Designing an antibody Fv against galactoside O-acetyltransferase

The target is galactoside O-acetyltransferase, an enzyme that acetylates galactosides, or possibly one domain of it. The site is a patch of short strands and loops. Every structure and binding change here is a computational prediction rather than an observation.

Target sequence: MNILKRLLKMKGNTPTVVYTSGGFNGKLIGKPDQIGDFSVINYGGDVIIGKNVKIGYGVIIISASTITGTDSSKYIKNPVKIGDNVEIGSNATVLPGVTIGDNATVGAGAVVTEDVPPNSVVVGVPAKVVKWKNKSES

Starting Fv: VH: EVQLVESGGGLVQPGGSLRLSCAASGFTISNYEMHWVRQAPGKGLEWVAYIDVLVDETYYADSVKGRFTISADTSKNTAYLQMNSLRAEDTAVYYCARAPGTVVSGGYGLGYWGQGTLVTVSS VL: DIQMTQSPSSLSASVGDRVTITCRASQSISFQLAWYQQKPGKAPKLLIYSFNTLHSGVPSRFSGSRSGTDFTLTISSLQPEDFATYYCQQQKRGSPYTFGQGTKVEIK

In silico complex, binder last:
């Protein structure tokens, strides 16, 4: 996925940070304390953001709802949940259905395909745990 | 401080109904998964249901599906468990519980528990 | 449903012993495993979440580890207050949050 192409398709007097439902009935709850330019938050499948969240430049968070398998679409949601005190490095991508635990750090350029444990540092494509922080409670 | 107080337990005949309440204080239930867990006398813990109001998601154990309904009233900061078609095997202490996180409480364990309320299903 | 097979069902140990309790998940649950302690007449108490993270106020003699779908709770040096029943619980989102059957730790 080319982040620059997506940002260019969204211009037309829009802000440099894009919040979009993508045409679905999702909701955005909470806001990051910091979010860098050219970031996109697609809340079509719901995006829930905790306190003291810092998001870098050009971050893409995708929660668009999809219909999968034989199950009713009303039972399948792709919410992205971002815990308290999370930091998301520049150019990271967060895929639908991911939960990022409290106090986690997502390294720059990472592609987050699975839930991120609390108190961890994840990097890479796909993102994997490379470090555990000393425990903290939020 | 976080507190959970269950109420509504009691004696009921098989086939009857009860509604349990879990009054929460110290946090806003709409930001957390709220759970019911039961324990039959002398037995282990059995998870019953959860509700996540933010994403309108509920899930039930197979043993109660179709008979029990979990719900929440965010204006009263209270979760409920409506129990219908009760059976003798539903006799248990019912606990209300919440995970230790904030908005991402699902999957992180149940860090806060009420005192439990006893439901006895007997003729 | 994801079944959690907990072992042993009970054990006897002395103060100071190293105690291990295991849970096996019937399928992958990633990191989403919690451990609880329960004393008679009390609600369960969370010890460990996300398989290896101690809950606030839990002594450091408790630890958790994982190998694939096998999860272990370790008490490095058993204390008098640790005689209780222990439960694991898997918490993979979108599924029932299944408990193991429990392990009663008794004084020898």
């Amino acid at each position: 996925m080319n982040i620059l192409k997506r940002l260019l398709k969204m211009k037309g007097n829009t802000p440099t940070v894009v919040y979009t439902s993508g045409g679905f009935n999702g909701k955005l709850i909470g806001k990051p304390d910091q979010i860098g330019d050219f970031s996109v938050i697609n809340y079509g499948g719901d995006v829930i953001i905790g306190k003291n969240v810092k998001i870098g430049y050009g971050v893409i968070i995708i929660s668009a709802s999809t219909i999968t398998g034989t199950d009713s679409s009303k039972y399948i949601k792709n919410p992205v949940k971002i815990g308290d005190n999370v930091e998301i490095g520049s150019n990271a991508t967060v895929l639908p259905g991911v939960t990022i635990g409290d106090n986690a750090t997502v390294g720059a350029g990472a592609v987050v395909t699975e839930d991120v444990p609390p108190n961890s540092v994840v990097v890479g494509v796909p993102a994997k745990v490379v470090k555990w922080k000393n425990k903290s409670e939020s | 401080e976080v507190q959970l107080v269950e109420s509504g337990g009691g004696l009921v005949q098989p086939g009857g109904s009860l509604r349990l309440s879990c009054a929460a204080s110290g946090f806003t239930i709409s930001n957390y998964e709220m759970h019911w867990v039961r324990q039959a006398p002398g037995k282990g813990l059995e998870w019953v249901a959860y509700i996540d109001v933010l994403v309108d998601e509920t899930y039930y154990a197979d043993s109660v599906k179709g008979r029990f309904t979990i719900s929440a009233d965010t204006s009263k900061n209270t979760a409920y468990l409506q129990m219908n078609s009760l059976r003798a095997e539903d006799t248990a202490v019912y606990y209300c519980a919440r995970a230790p996180g904030t908005v991402v409480s699902g999957g992180y364990g149940l860090g806060y528990w009420g005192q439990g309320t006893l439901v006895t299903v007997s003729s | 449903d994801i079944q959690m097979t907990q072992s042993p069902s009970s054990l006897s140990a002395s103060v100071g012993d190293r105690v291990t309790i295991t849970c096996r998940a019937s399928q992958s649950i990633s990191f989403q495993l919690a451990w609880y302690q329960q004393k008679p007449g009390k609600a369960p108490k969370l010890l460990i979440y996300s398989f290896n993270t101690l809950h606030s106020g839990v002594p450091s003699r408790f630890s958790g580890s994982r190998s694939g779908t096998d999860f272990t709770l370790t008490i490095s040096s058993l204390q008098p207050e640790d005689f209780a029943t222990y439960y694991c619980q898997q918490q993979k989102r979108g599924s029932p949050y299944t408990f193991g059957q429990g392990t009663k730790v008794e004084i020898k």

Binder residues are marked HC (heavy chain) or LC (light chain) and numbered sequentially along each chain; unmarked residues are the target's. In the starting design, our first lead, the heavy chain covers Ile48, Pro79 and Lys81, while the light chain meets Asp115, Pro117, Pro118 and Trp132.

We first model LC p.Thr53Val + p.Ser56Tyr, which appears to leave binding about the same. LC Thr53 grazes Asn119, and the similarly sized valine only brushes Pro118 and Asn119. LC position 56 makes no lasting contact with either side chain. The starting design stays the lead.

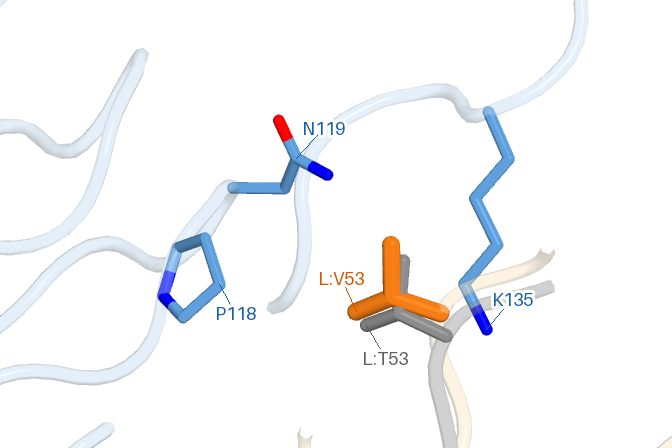
LC p.Thr53Val near Pro118, Asn119 and Lys135, with the old side chain gray, the new one orange and target residues blue. In every panel, a dashed line is a polar contact in that particular model; the discussion ignores those that don't recur across predictions.

Against the target, HC p.Glu33Asp + LC p.Asn52Leu is predicted to perform worse than the current lead. HC Glu33 lies just within reach of Lys81, and LC Asn52 rests against Trp132. The variant cannot be placed reliably, so we cannot tell whether the shorter acid or the nonpolar leucine is responsible.

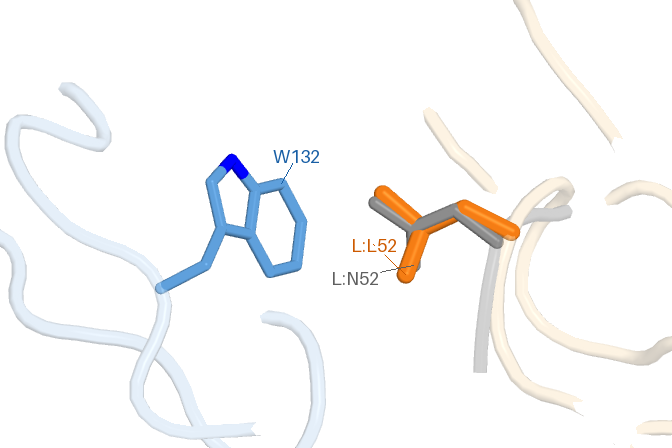
LC p.Asn52Leu beside Trp132.

The LC p.Gln32Asp substitution greatly reduces predicted affinity. The glutamine hydrogen-bonds to Asp115, whereas the variant has no dependable binding geometry. A likely reason is that aspartate cannot donate that bond and brings negative charge toward another carboxylate.

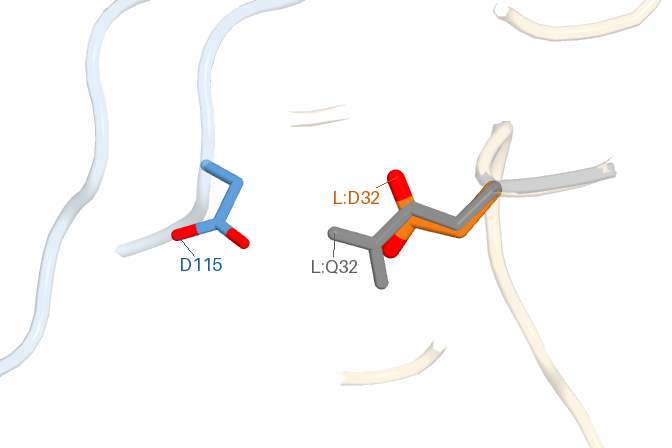
LC p.Gln32Asp, laid onto the earlier design's pose, with Asp115.

Carrying LC p.Ser50Trp + p.Thr53Trp, the binder is expected to bind far worse than the current lead. LC Ser50 sits against Pro118, and LC Thr53 skims Asn119. No convincing complex emerges with the tryptophans. Their bulk may crowd this edge of the site, though either could be the cause.

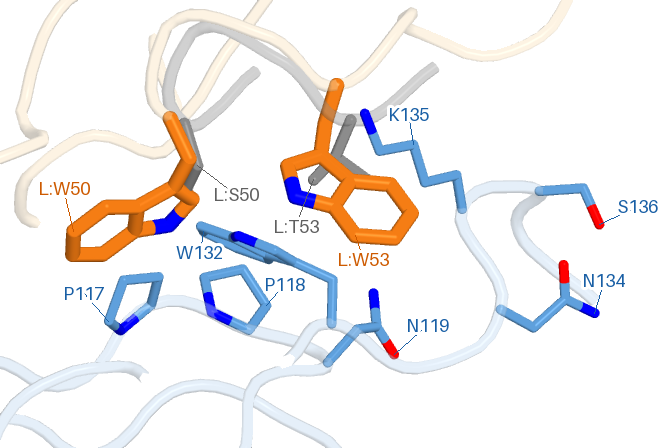
LC p.Ser50Trp + p.Thr53Trp near Pro118, Asn119 and Trp132.

If HC p.Val103Gln + LC p.Arg93Gln is tested, it should come out far behind the current lead. HC Val103 packs against Ile48 and Gly50. LC Arg93 forms a salt bridge with Asp115 and hydrogen-bonds to Thr99 and the Gly97 backbone. The variant's placement is uncertain, plausibly because it gives up a nonpolar contact and a positive charge together.

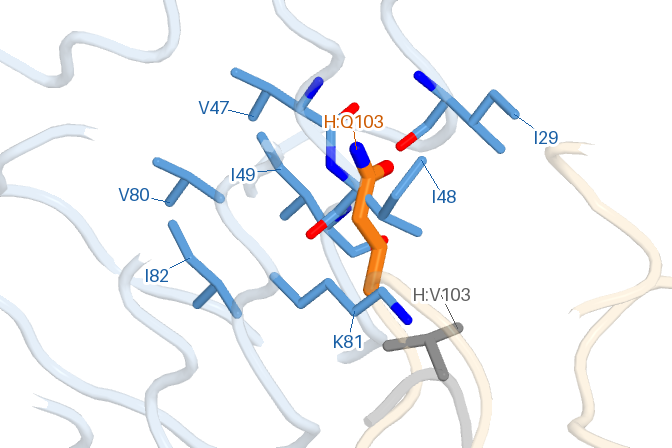
HC p.Val103Gln, laid onto the earlier design's pose, near Ile48, Lys81 and Ile82.

Next we model HC p.Asp56Pro + LC p.Thr53Lys, which appears to impair binding severely. HC Asp56 has no stable contact, LC Thr53 hardly any, and the variant yields no trustworthy structure. Contacts do not explain this result, although proline might distort CDR-H2, or lysine might be repelled by Lys135.

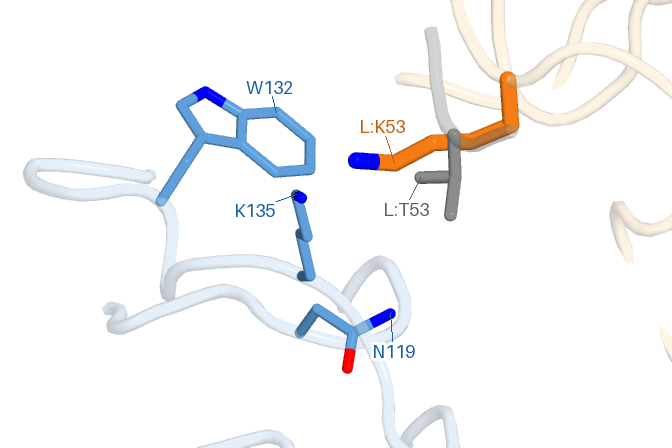
LC p.Thr53Lys near Asn119, Trp132 and Lys135.

The LC p.Phe51Ile variant is predicted to perform far worse than the current lead. The phenylalanine lies against Trp132, and with isoleucine the complex is poorly defined. Losing that packing may matter in this pose, or the beta-branched side chain may suit the loop badly.

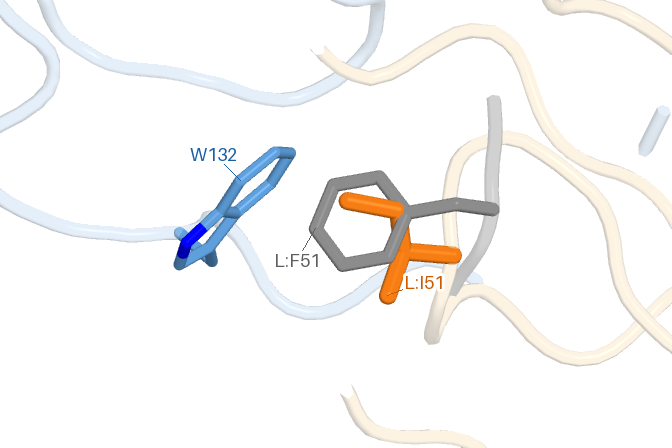
LC p.Phe51Ile beside Trp132.

The HC p.Val55Trp substitution sharply lowers predicted affinity. The valine fits against Asp46 and Pro79, with a backbone-mediated hydrogen bond to Lys77. Tryptophan gives no reliable fit, which suggests that the space is too small for it. The starting design is still the lead.

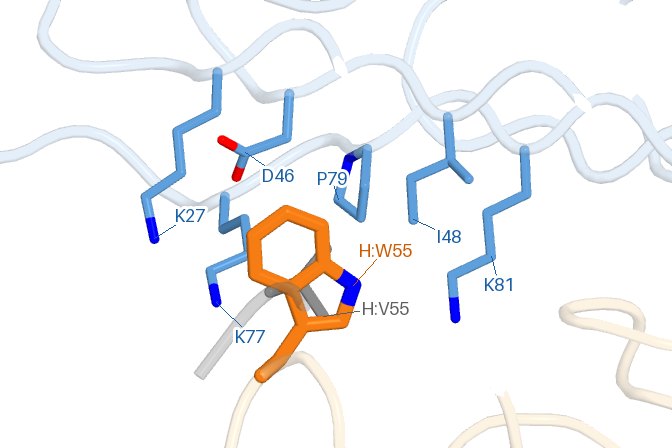
HC p.Val55Trp among Asp46, Ile48, Lys77 and Pro79.

With HC p.Val104Thr, the binder is expected to bind far better than the current lead. The valine lies against Lys81, Ile82, Gly83 and Thr99. Threonine contacts Ile48 and Lys81 and pairs its backbone with that of Gly83. The whole pose shifts: HC Ser105 gains a main-chain hydrogen bond with Asp102, and LC Arg93 moves near the like-charged Lys81. HC Thr102 lets go of Asp84, HC Val103 of Ile48, and HC Tyr108 of Pro118. Threonine keeps valine's shape while adding polarity, which may help CDR-H3 settle against exposed backbone. This design becomes the lead.

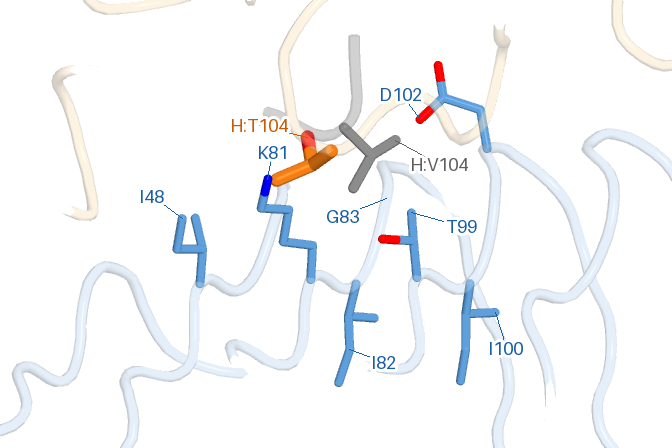
HC p.Val104Thr with Ile48, Lys81, Ile82, Gly83 and Asp102.

If LC p.Phe31Tyr + p.Phe51Leu is tested, it should come out ahead of the current lead. LC Phe31 covers Asp115, Val116 and Pro117; tyrosine extends this to Pro118 and hydrogen-bonds to the Val116 backbone. LC Leu51 gives up the contact with Trp132, so that packing is dispensable here, despite the earlier isoleucine result. The tyrosine is the likelier source of the gain, but it is not isolated. Both mutations are kept.

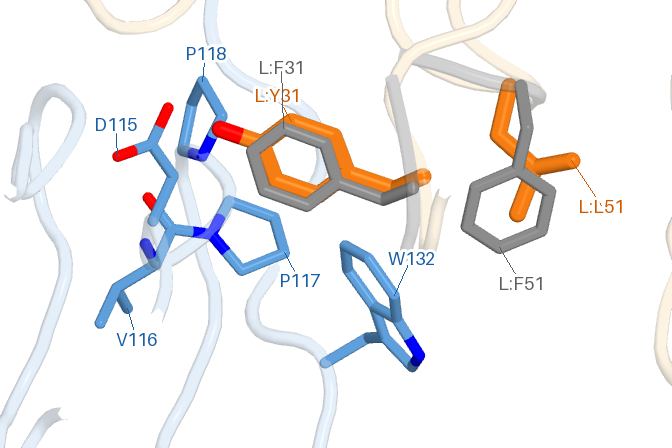
LC p.Phe31Tyr + p.Phe51Leu with Asp115, Val116, Pro117, Pro118 and Trp132.

What is modeled now is HC p.Glu57Gln + p.Thr104Val, and it appears to weaken binding. HC position 57 only grazes Pro79 either way. The restored valine keeps the Gly83 backbone bond and the Ile48 contact, but no longer packs against Lys81 or Ile82, and LC Tyr31 loses its packing with Val116. The backbone bond therefore does not require threonine, whose advantage may lie in overall fit. The lead stands.

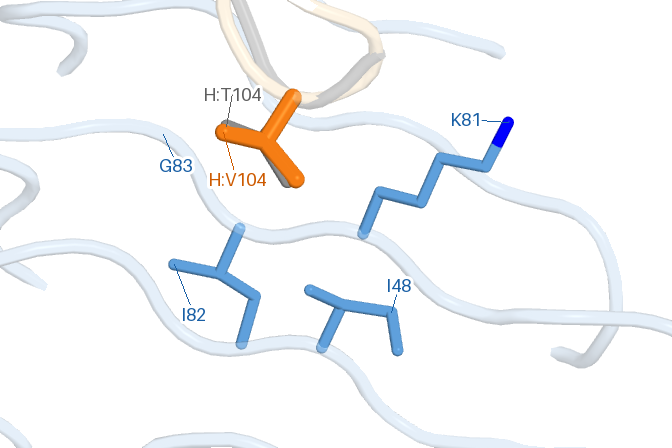
HC p.Thr104Val with Ile48, Lys81, Ile82 and Gly83.

Against the target, HC p.Thr104Asp + p.Gly106Tyr is predicted to do far worse than the current lead. HC Thr104 nestles against Ile48, Lys81 and Ile82, while HC Gly106 passes close to Thr99, Gly101 and Pro118. The variant's position is unresolved. Burying a charge beside isoleucines could be costly, as could forcing a ring into glycine's place.

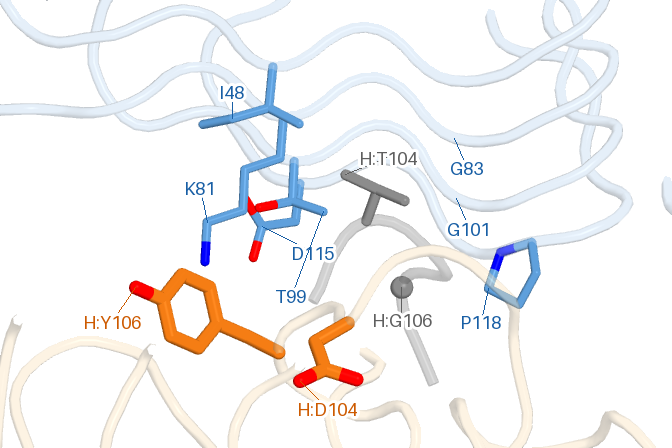
HC p.Thr104Asp + p.Gly106Tyr near Ile48, Lys81, Thr99 and Pro118.

The HC p.Ser105Tyr + p.Tyr108Phe pair reduces predicted affinity. HC Tyr105 retains serine's backbone bond with Asp102 and adds packing against Asp102 and Pro118. HC Phe108 still touches Asp115 but lacks the hydroxyl with which tyrosine bonds to it. That loss may outweigh the added packing, though the mutations are not separated.

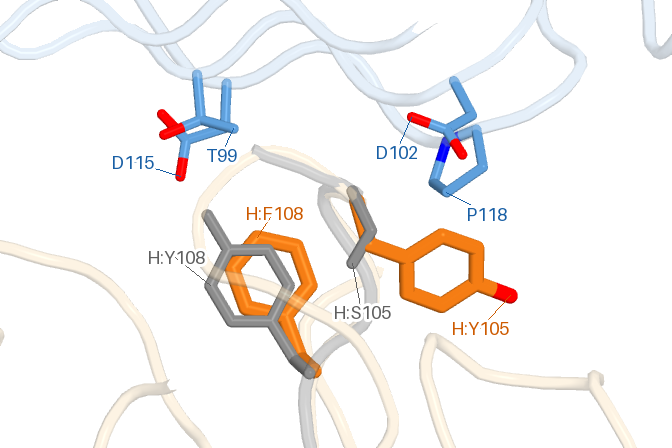
HC p.Ser105Tyr + p.Tyr108Phe with Asp102, Asp115 and Pro118.

Carrying HC p.Glu57Gln + p.Gly107Tyr, the binder is expected to bind better than the current lead. HC position 57 goes from brushing Pro79 to packing against it. Where HC Gly107 hardly reaches Pro118, tyrosine rests on it and hydrogen-bonds to Asn119. Aromatic rings pair well with proline, and the glutamine also appeared in a weaker design, so the tyrosine probably contributes more. Both pass into the new lead.

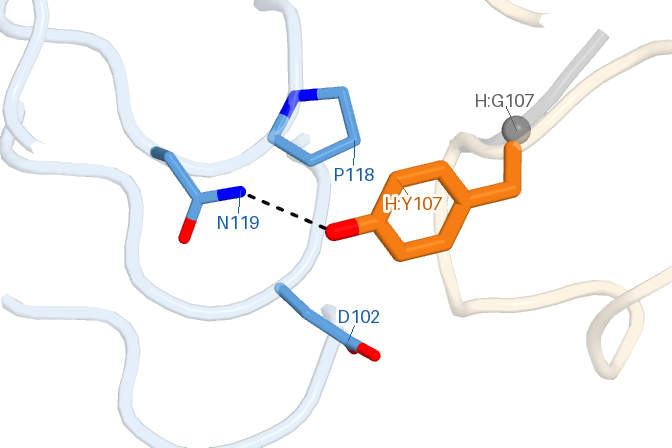
HC p.Gly107Tyr near Asp102, Pro118 and Asn119.

If HC p.Ser105Ile + LC p.Arg93Leu is tested, it should fall far behind the current lead. HC Ser105 bonds to Asp102 through its backbone, and LC Arg93 engages Asp115 and the Gly97 backbone. No credible arrangement is found for the variant. Leucine would remove the like charge near Lys81, but also the salt bridge. Both designs that replace this arginine fare badly, suggesting that it matters, though each carries another mutation.

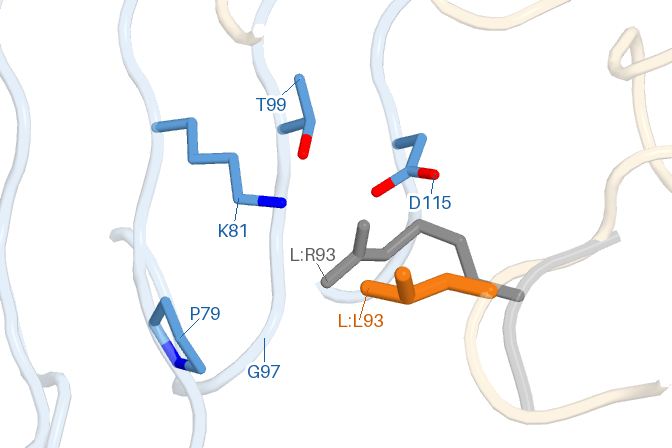
LC p.Arg93Leu near Lys81, Gly97, Thr99 and Asp115.

We then model HC p.Asp52Gly, which appears to leave binding roughly unchanged. The salt bridge to Lys81 disappears, as does the backbone-mediated bond between HC Leu54 and Lys27. However, HC Gln57 now hydrogen-bonds to Lys81, which may compensate. The lead keeps its aspartate.

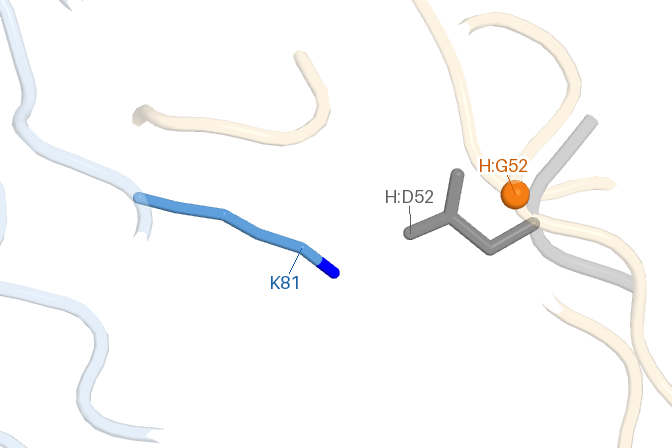
HC p.Asp52Gly beside Lys81.

The best design overall carries HC p.Glu57Gln + p.Val104Thr + p.Gly107Tyr and LC p.Phe31Tyr + p.Phe51Leu. It is predicted to bind far better than the starting design, with a confidently modeled interface.

Final Fv: VH: EVQLVESGGGLVQPGGSLRLSCAASGFTISNYEMHWVRQAPGKGLEWVAYIDVLVDQTYYADSVKGRFTISADTSKNTAYLQMNSLRAEDTAVYYCARAPGTVTSGYYGLGYWGQGTLVTVSS VL: DIQMTQSPSSLSASVGDRVTITCRASQSISYQLAWYQQKPGKAPKLLIYSLNTLHSGVPSRFSGSRSGTDFTLTISSLQPEDFATYYCQQQKRGSPYTFGQGTKVEIK

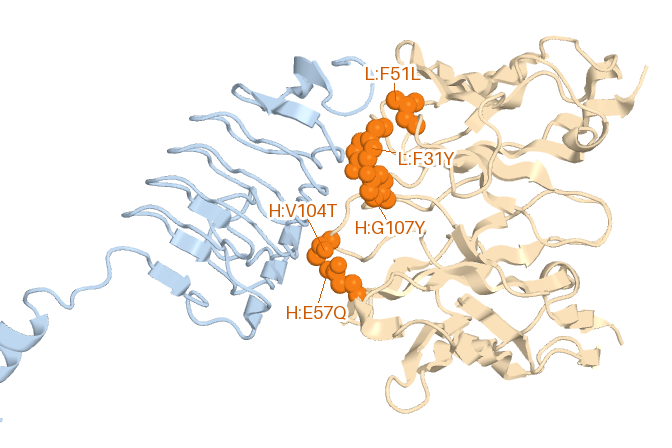
The final complex, with the target pale blue, the binder pale orange and side chains that differ from the start as orange spheres.

For this target, the predictions favor a CDR-H3 that pairs its backbone with Gly83 and Asp102, with a small, neutral, polar threonine at HC 104. Around Ile29, Ile48 and Pro79, they favor the aliphatic HC Leu54 and Val55, with HC Gln57 alongside. Lys81 can take either a salt bridge from HC Asp52 or a neutral hydrogen bond. The stretch from Val116 to Asn119 suits tyrosines at LC 31 and HC 107, which offer both rings and hydroxyls. Asp115 is best met by donors and positive charge: LC Gln32, HC Tyr108 and LC Arg93.

The predictions argue against an acid at LC 32, tryptophan at HC 55 and isoleucine at LC 51. Less certainly, because the mutations come in pairs, they disfavor charge at HC 104, bulk at HC 106 or LC 50 and 53, proline at HC 56, and loss of LC Arg93 or the HC Tyr108 hydroxyl.